Interviewer: An arginine stands out from a strand of our target, CopC, a periplasmic copper homeostasis protein from Rhodoblastus.

The target sequence is: MQEKLRRRTLVSVLSFCAMVESASAHAHLQSANPAPDSIVATAPQEVWIAFSEAVEPSMSAIEIVGVQGPVAATGKAYVDQAAPAALIVKLAQPLPAGAYETRWRCVGKDSHAMRGSYHFEVRP

The starting minibinder is: SERFEREIRRAIRRYRIALRRIQAYRRRIGPDDPRAAEVERRLKGMLDMLEDIYETGDEPWFRRFMQ

Computed backbone of the complex, before any changes:
Amino acid sequence: MQEKLRRRTLVSVLSFCAMVESASAHAHLQSANPAPDSIVATAPQEVWIAFSEAVEPSMSAIEIVGVQGPVAATGKAYVDQAAPAALIVKLAQPLPAGAYETRWRCVGKDSHAMRGSYHFEVRP
Amino acid sequence: SERFEREIRRAIRRYRIALRRIQAYRRRIGPDDPRAAEVERRLKGMLDMLEDIYETGDEPWFRRFMQ
Repeated sequence: MQEKLRRRTLVSVLSFCAMVESASAHAHLQSANPAPDSIVATAPQEVWIAFSEAVEPSMSAIEIVGVQGPVAATGKAYVDQAAPAALIVKLAQPLPAGAYETRWRCVGKDSHAMRGSYHFEVRP
Repeated sequence: SERFEREIRRAIRRYRIALRRIQAYRRRIGPDDPRAAEVERRLKGMLDMLEDIYETGDEPWFRRFMQ
């Protein structure tokens, strides 16, 4: 009796896990400012990324890399408590004209790390 | 660098041990303990991030992440 119950439970758990894995969505980029592949006229003083779900800011980050190397931030990336899916990094100086790459990493509610990158350009 | 490789492998090992310990605690004593559940979630996230850093060889990110 216990073996039958454990087997039925294991089958149910395996079917549930397979369904969850198939239907699971990790945190991913939905939008950003500057937007991916965009050209912005105004030198941004911050970069934000809106993810598909809330992210853990202590395990998440945004790096911006320009022609002269990494762009300095004033601190670590953070979330606004009112919008915990929006990860924000403030820049030490407004970005000068040029091409940039945003590199990001995040951890969402499922505890999985995700990463990506995109480009944008500042052309006043 | 060999220092980066040693340090990140050590960090991953330490987090794996801690994760196993909190999981054993939750199974035995506190299956409904929300503080233990949160600790487990954070350990899983830290470990997954460290494993991603190790796979990509991103030493600058490791240094910043571990600060």

How does the binder meet that arginine?

Designer: Every structure and outcome here is a computational prediction, not an assay result. The arginine is target R105. Binder D52 and D58 form salt bridges with it, T56 hydrogen-bonds to it, and M49 and W61 lie against it. Nearby, binder M46 and F65 cover target M59. Each variant is compared with the parent, the best design so far.

Interviewer: Does D52->N with I53->R make the binder stick better?

Designer: No, predicted binding is far worse. On binder helix 2, D52 bridges target R105 and R115, while I53 grazes R105. The variant has no reliable pose. Removing a negative charge and adding a positive one beside two arginines is plausibly costly, though the effects can't be separated.

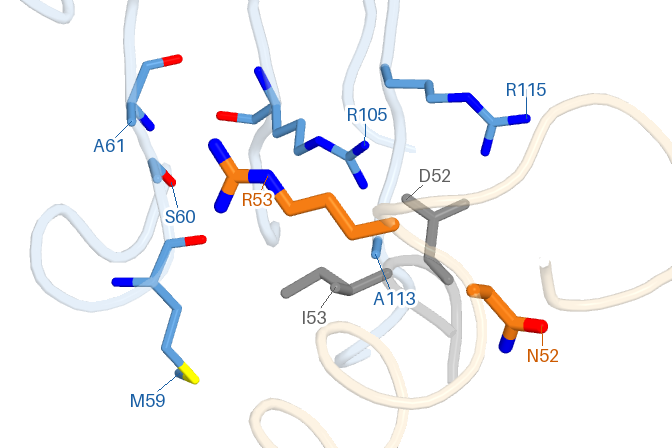
D52->N and I53->R overlaid on the parent's pose, with old side chains gray, new ones orange, and target residues, including R105 and R115, blue. Dashes in these pictures mark polar contacts in a single prediction; the text goes by what most predictions agree on, which may be fewer bonds.

Interviewer: Would R42->N with D48->E bind better or worse than the parent?

Designer: Far worse, by prediction. Binder R42 pairs with target E56, and binder D48 rests against target H112 and A113, hydrogen-bonding to the latter's backbone. The variant can't be placed with confidence. Losing the salt bridge or lengthening the acid could each be responsible.

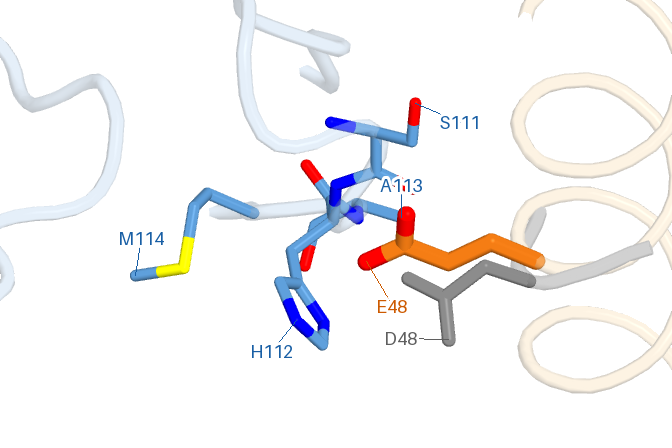
D48->E overlaid on the parent's pose, near target H112 and A113.

Interviewer: Is G45->D with D48->E a gain in affinity?

Designer: No, predicted affinity falls. Binder G45 lightly touches target M59, V107 and S111. Glycine has no side chain, so aspartate may crowd that spot, but the pose is uncertain and position 48 changes too.

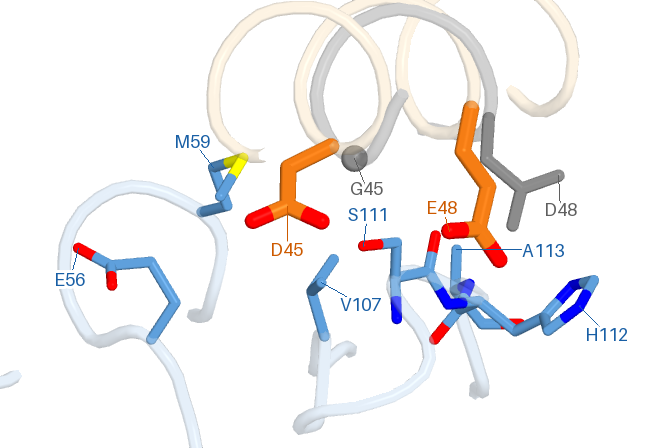
G45->D and D48->E overlaid on the parent's pose, near target M59, V107 and H112.

Interviewer: Does K44->R with D52->A tighten binding?

Designer: No, computed binding is far weaker, with no dependable pose. Binder K44 only brushes target S111, and arginine keeps its charge. Alanine at 52 cannot bridge target R105 and R115, making it the likelier cause, though it isn't isolated.

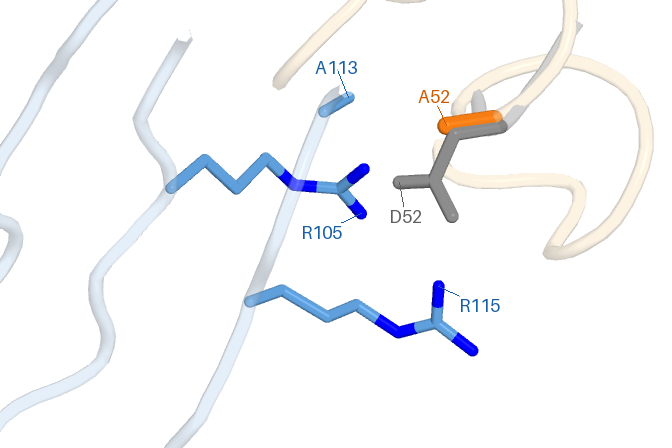
D52->A overlaid on the parent's pose, near target R105, A113 and R115.

Interviewer: Would M49->Q alone bind better or worse?

Designer: Far worse in the prediction. Binder M49 lies against target R105 and A113, and no convincing pose emerges with glutamine. I infer that this particular parent depends on methionine's nonpolar packing.

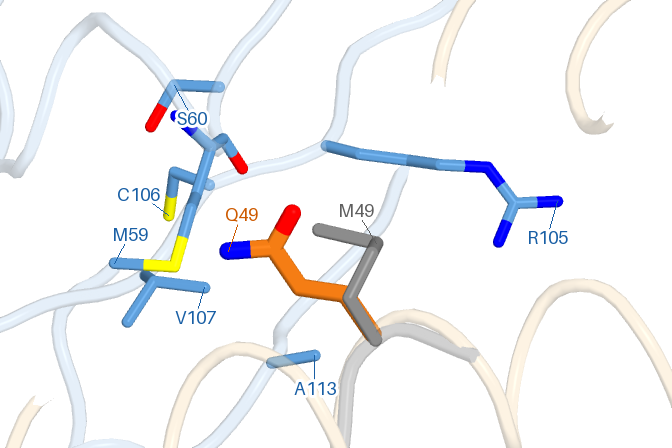
M49->Q overlaid on the parent's pose, near target R105, V107 and A113.

Interviewer: Does I53->Y raise affinity?

Designer: No, expected affinity drops sharply. Binder I53 only just reaches target R105. A bulky ring may not fit there, but without a trustworthy pose that remains a guess.

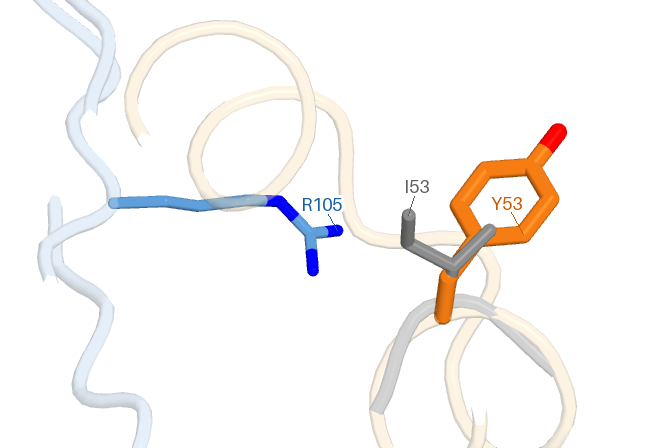
I53->Y overlaid on the parent's pose, beside target R105.

Interviewer: Do R42->K, G45->Q and D48->Y together help it stick?

Designer: No, modelled binding is worse, and the placement is uncertain. Lysine keeps the charge that pairs with target E56. The other changes add bulk near target S111, H112 and A113, where room may be limited.

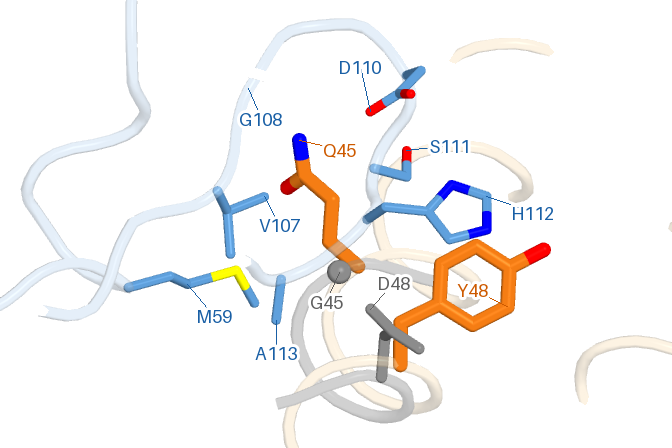
G45->Q and D48->Y near target V107, S111, H112 and A113.

Interviewer: Would D48->S bind better or worse than the parent?

Designer: Far better, by prediction, and it becomes the parent. Serine keeps the contact with target H112 and the hydrogen bond to the A113 backbone. Binder R42, M49 and T56 gain packing against target M59, V107 and R115 respectively, while binder W61 loses its packing with target E63. A smaller, neutral side chain may let helix 2 settle more snugly.

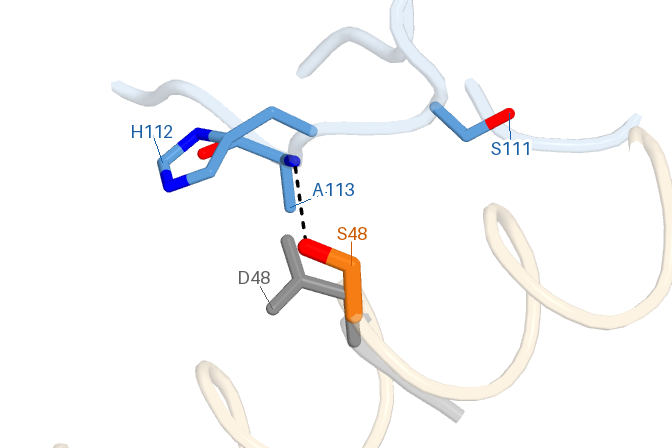
D48->S beside target S111, H112 and A113.

Interviewer: Is T56->S with R64->K an affinity gain?

Designer: No, predicted affinity is about the same, so the parent stays. Serine keeps the hydrogen bond to target R105 but loses the packing against R115. Lysine forms a salt bridge with target E63, which this parent's R64 only skims. These differences may offset each other.

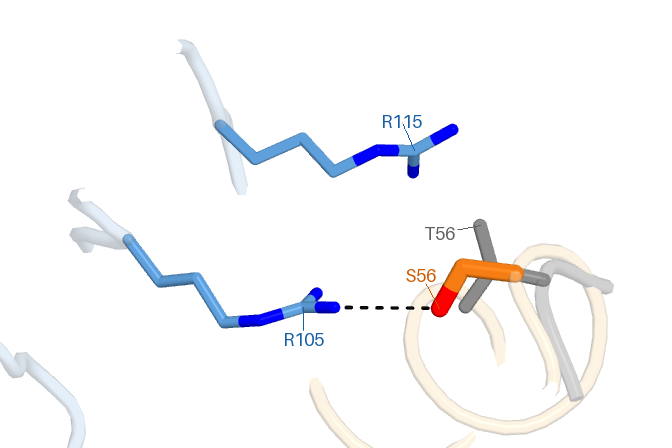
T56->S beside target R105 and R115.

Interviewer: Does Q67->R make the binder hold on better?

Designer: No, computed binding is far worse, with no reliable pose. Q67, the binder's last residue, has no lasting contact with the target, so the contacts don't explain this.

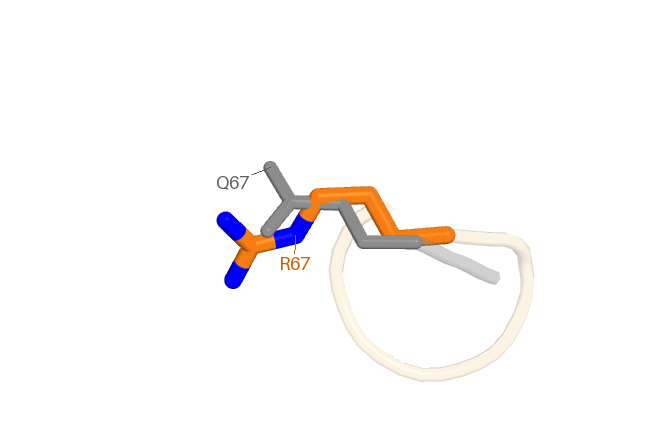
Q67->R, with no target residue close enough to draw.

Interviewer: Would V39->I with W61->F bind better or worse?

Designer: Better, as modelled, and both carry forward. Binder position 39 has no steady target contact before or after. On helix 3, phenylalanine lies against target A61 and R105, as tryptophan does. The smaller ring may fit more easily, but neither change can take sole credit.

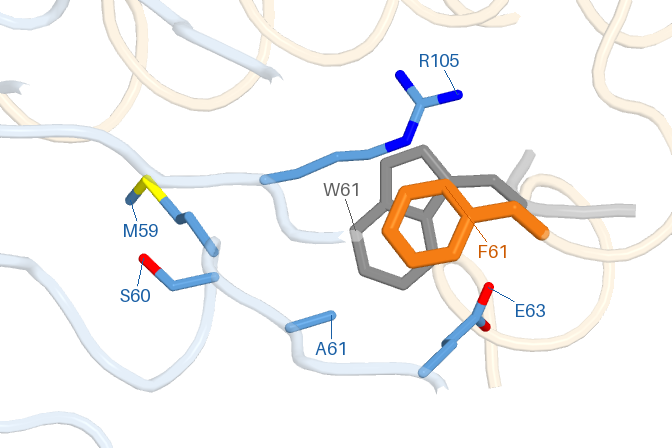
W61->F near target A61, E63 and R105.

Interviewer: Does R41->E with Q67->N increase affinity?

Designer: No, predicted affinity falls steeply, and the pose is unresolved. In the parent, R41 makes a backbone hydrogen bond to target S111, and Q67 grazes target K76. Glutamate might repel target E56, but the change at 67 could matter too.

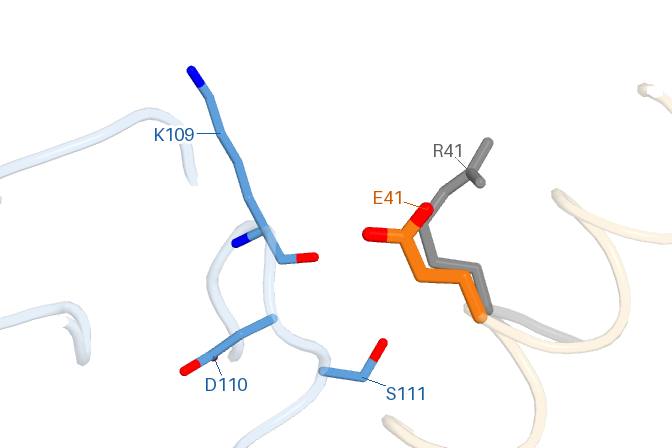
R41->E overlaid on the parent's pose, near target K109, D110 and S111.

Interviewer: Does M66->F improve the grip?

Designer: No, binding is predicted to worsen. Neither side chain at this helix 3 position steadily touches the target. Binder M49 loses contact with target C106 and V107, though that need not be the cause.

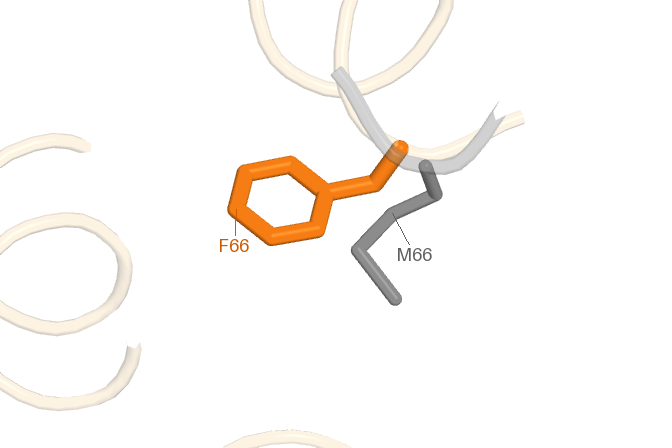
M66->F, with no target residue near enough to show.

Interviewer: Would P60->R bind better or worse than the parent?

Designer: Worse, by prediction. Binder P60, on helix 3, makes no stable target contact. Arginine reaches target P70 but also comes close to target R103, so repulsion may outweigh the added packing.

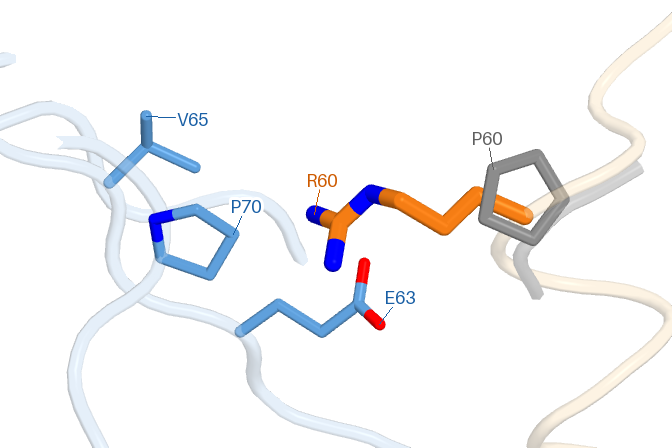
P60->R near target E63, V65 and P70.

Interviewer: Are R41->A, S48->K and F61->A together a gain in affinity?

Designer: No, computed affinity is far lower, with no credible pose. In the parent, these positions meet target S111, H112 and A113, and A61 and R105. A long lysine may crowd position 48, and alanine at 61 removes the ring's packing, but their shares are unknown.

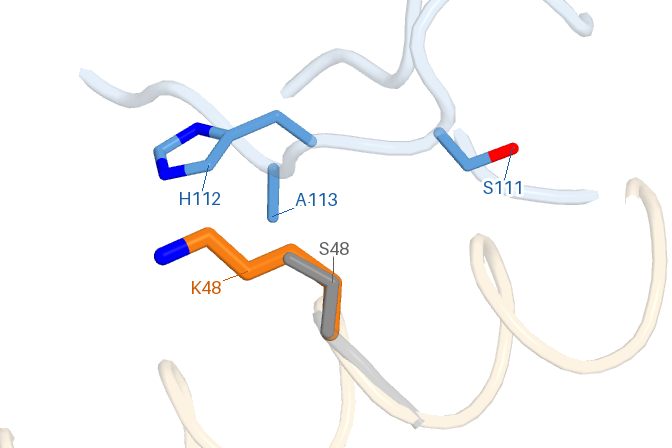
S48->K overlaid on the parent's pose, near target S111, H112 and A113.

Interviewer: Does R41->W make it stick better?

Designer: No, predicted binding stays roughly level, and the parent is kept. The backbone hydrogen bond to target S111 gives way to packing against target E56 and K109, plus a hydrogen bond to the K109 backbone. Binder M49 loses contact with target C106 and V107. It looks like an even trade.

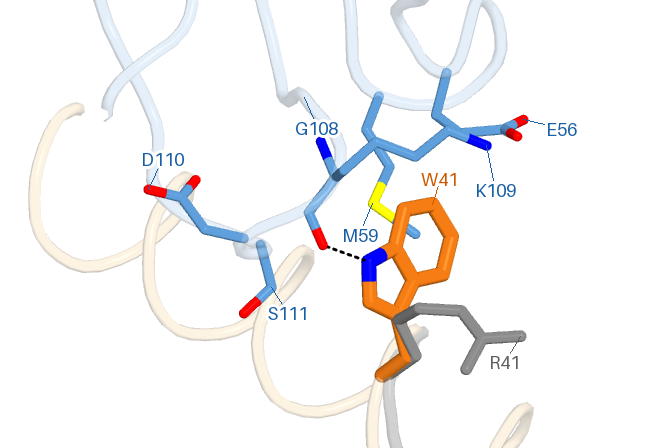
R41->W near target E56, K109 and S111.

Interviewer: Would R64->L, F65->I and M66->F together bind better or worse?

Designer: Better in the prediction, and all three carry forward. Binder position 64 trades a salt bridge with target E63 for packing against target A61 and E63 and a backbone hydrogen bond to K76. Position 65 extends its contact from target M59 to S60 and A61, while 66 still has no steady contact.

Elsewhere, binder I53 and D58 gain packing against target R105, and D58 bridges target R103. Binder S48 and D52 lose packing against target H112 and R115 respectively. Since M66->F alone does worse, the branched pair probably helps by fitting helix 3 against the strand.

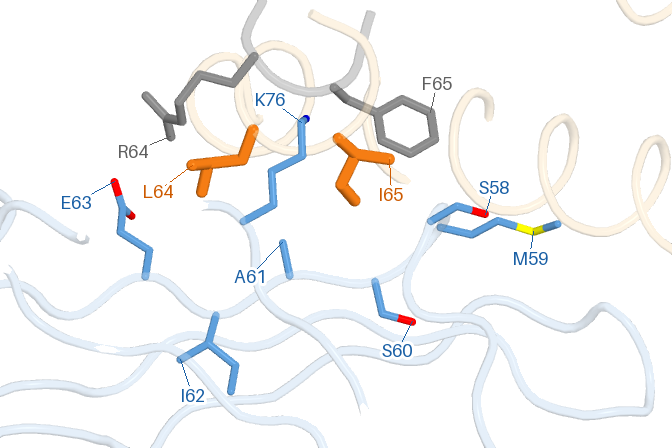
R64->L and F65->I near target M59, A61, E63 and K76.

Interviewer: On this parent, is M49->Q a gain in affinity?

Designer: No, expected affinity is about unchanged, so methionine stays. Glutamine keeps the packing against target R105, V107 and A113, loses C106, and adds hydrogen bonds to R105 and the target M59 backbone. The same change is far worse in the starting design, so the intervening changes may hold the interface steady enough to accommodate a polar residue.

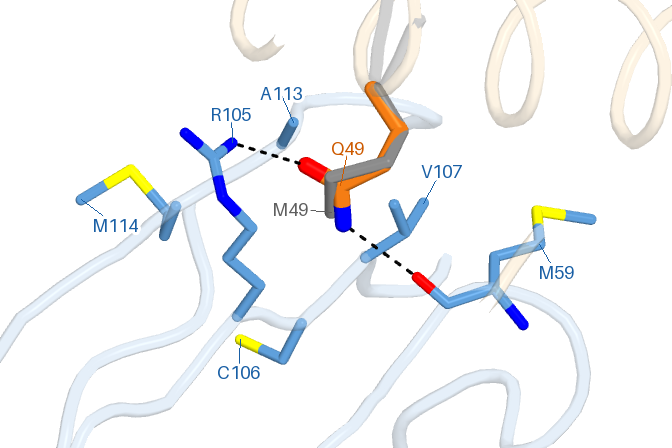
M49->Q near target M59, R105, V107 and A113.

Interviewer: Which design is best overall?

Designer: The one carrying V39->I, D48->S, W61->F, R64->L, F65->I and M66->F. It is predicted to bind far better than the start, with a confidently modelled interface.

Its sequence is: SERFEREIRRAIRRYRIALRRIQAYRRRIGPDDPRAAEIERRLKGMLSMLEDIYETGDEPFFRLIFQ

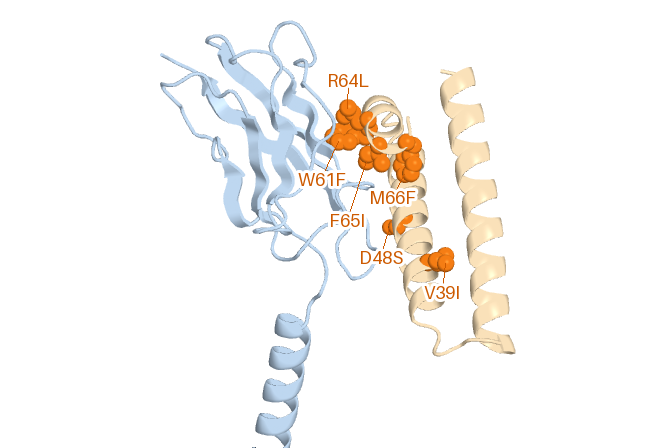
The final complex, with the target pale blue, the binder pale orange, and side chains that differ from the start as orange spheres.

Interviewer: What does this target want from a binder?

Designer: The predictions favor acids facing its arginines: binder D52 pairs with target R105 and R115, and binder D58 with target R103 and R105. A hydroxyl at binder 56 adds a hydrogen bond to R105, while binder R41 and R42 meet target E56, although tryptophan is tolerated at 41. The clearest single preference is a small, neutral serine at 48, facing the target A113 backbone.

For packing, they favor methionine at binder 49, with glutamine tolerated in the final design. Binder F61, L64 and I65 supply a ring and two branched nonpolar side chains around target A61, though none is assessed alone, and binder M46 covers target M59.

They argue against removing the acid at 52, adding bulk at 45, 48 or 53, and placing positive charge near the target's arginines, although much of that evidence comes from combined changes. Arginine at 67 is also disfavored, for reasons the contacts don't reveal.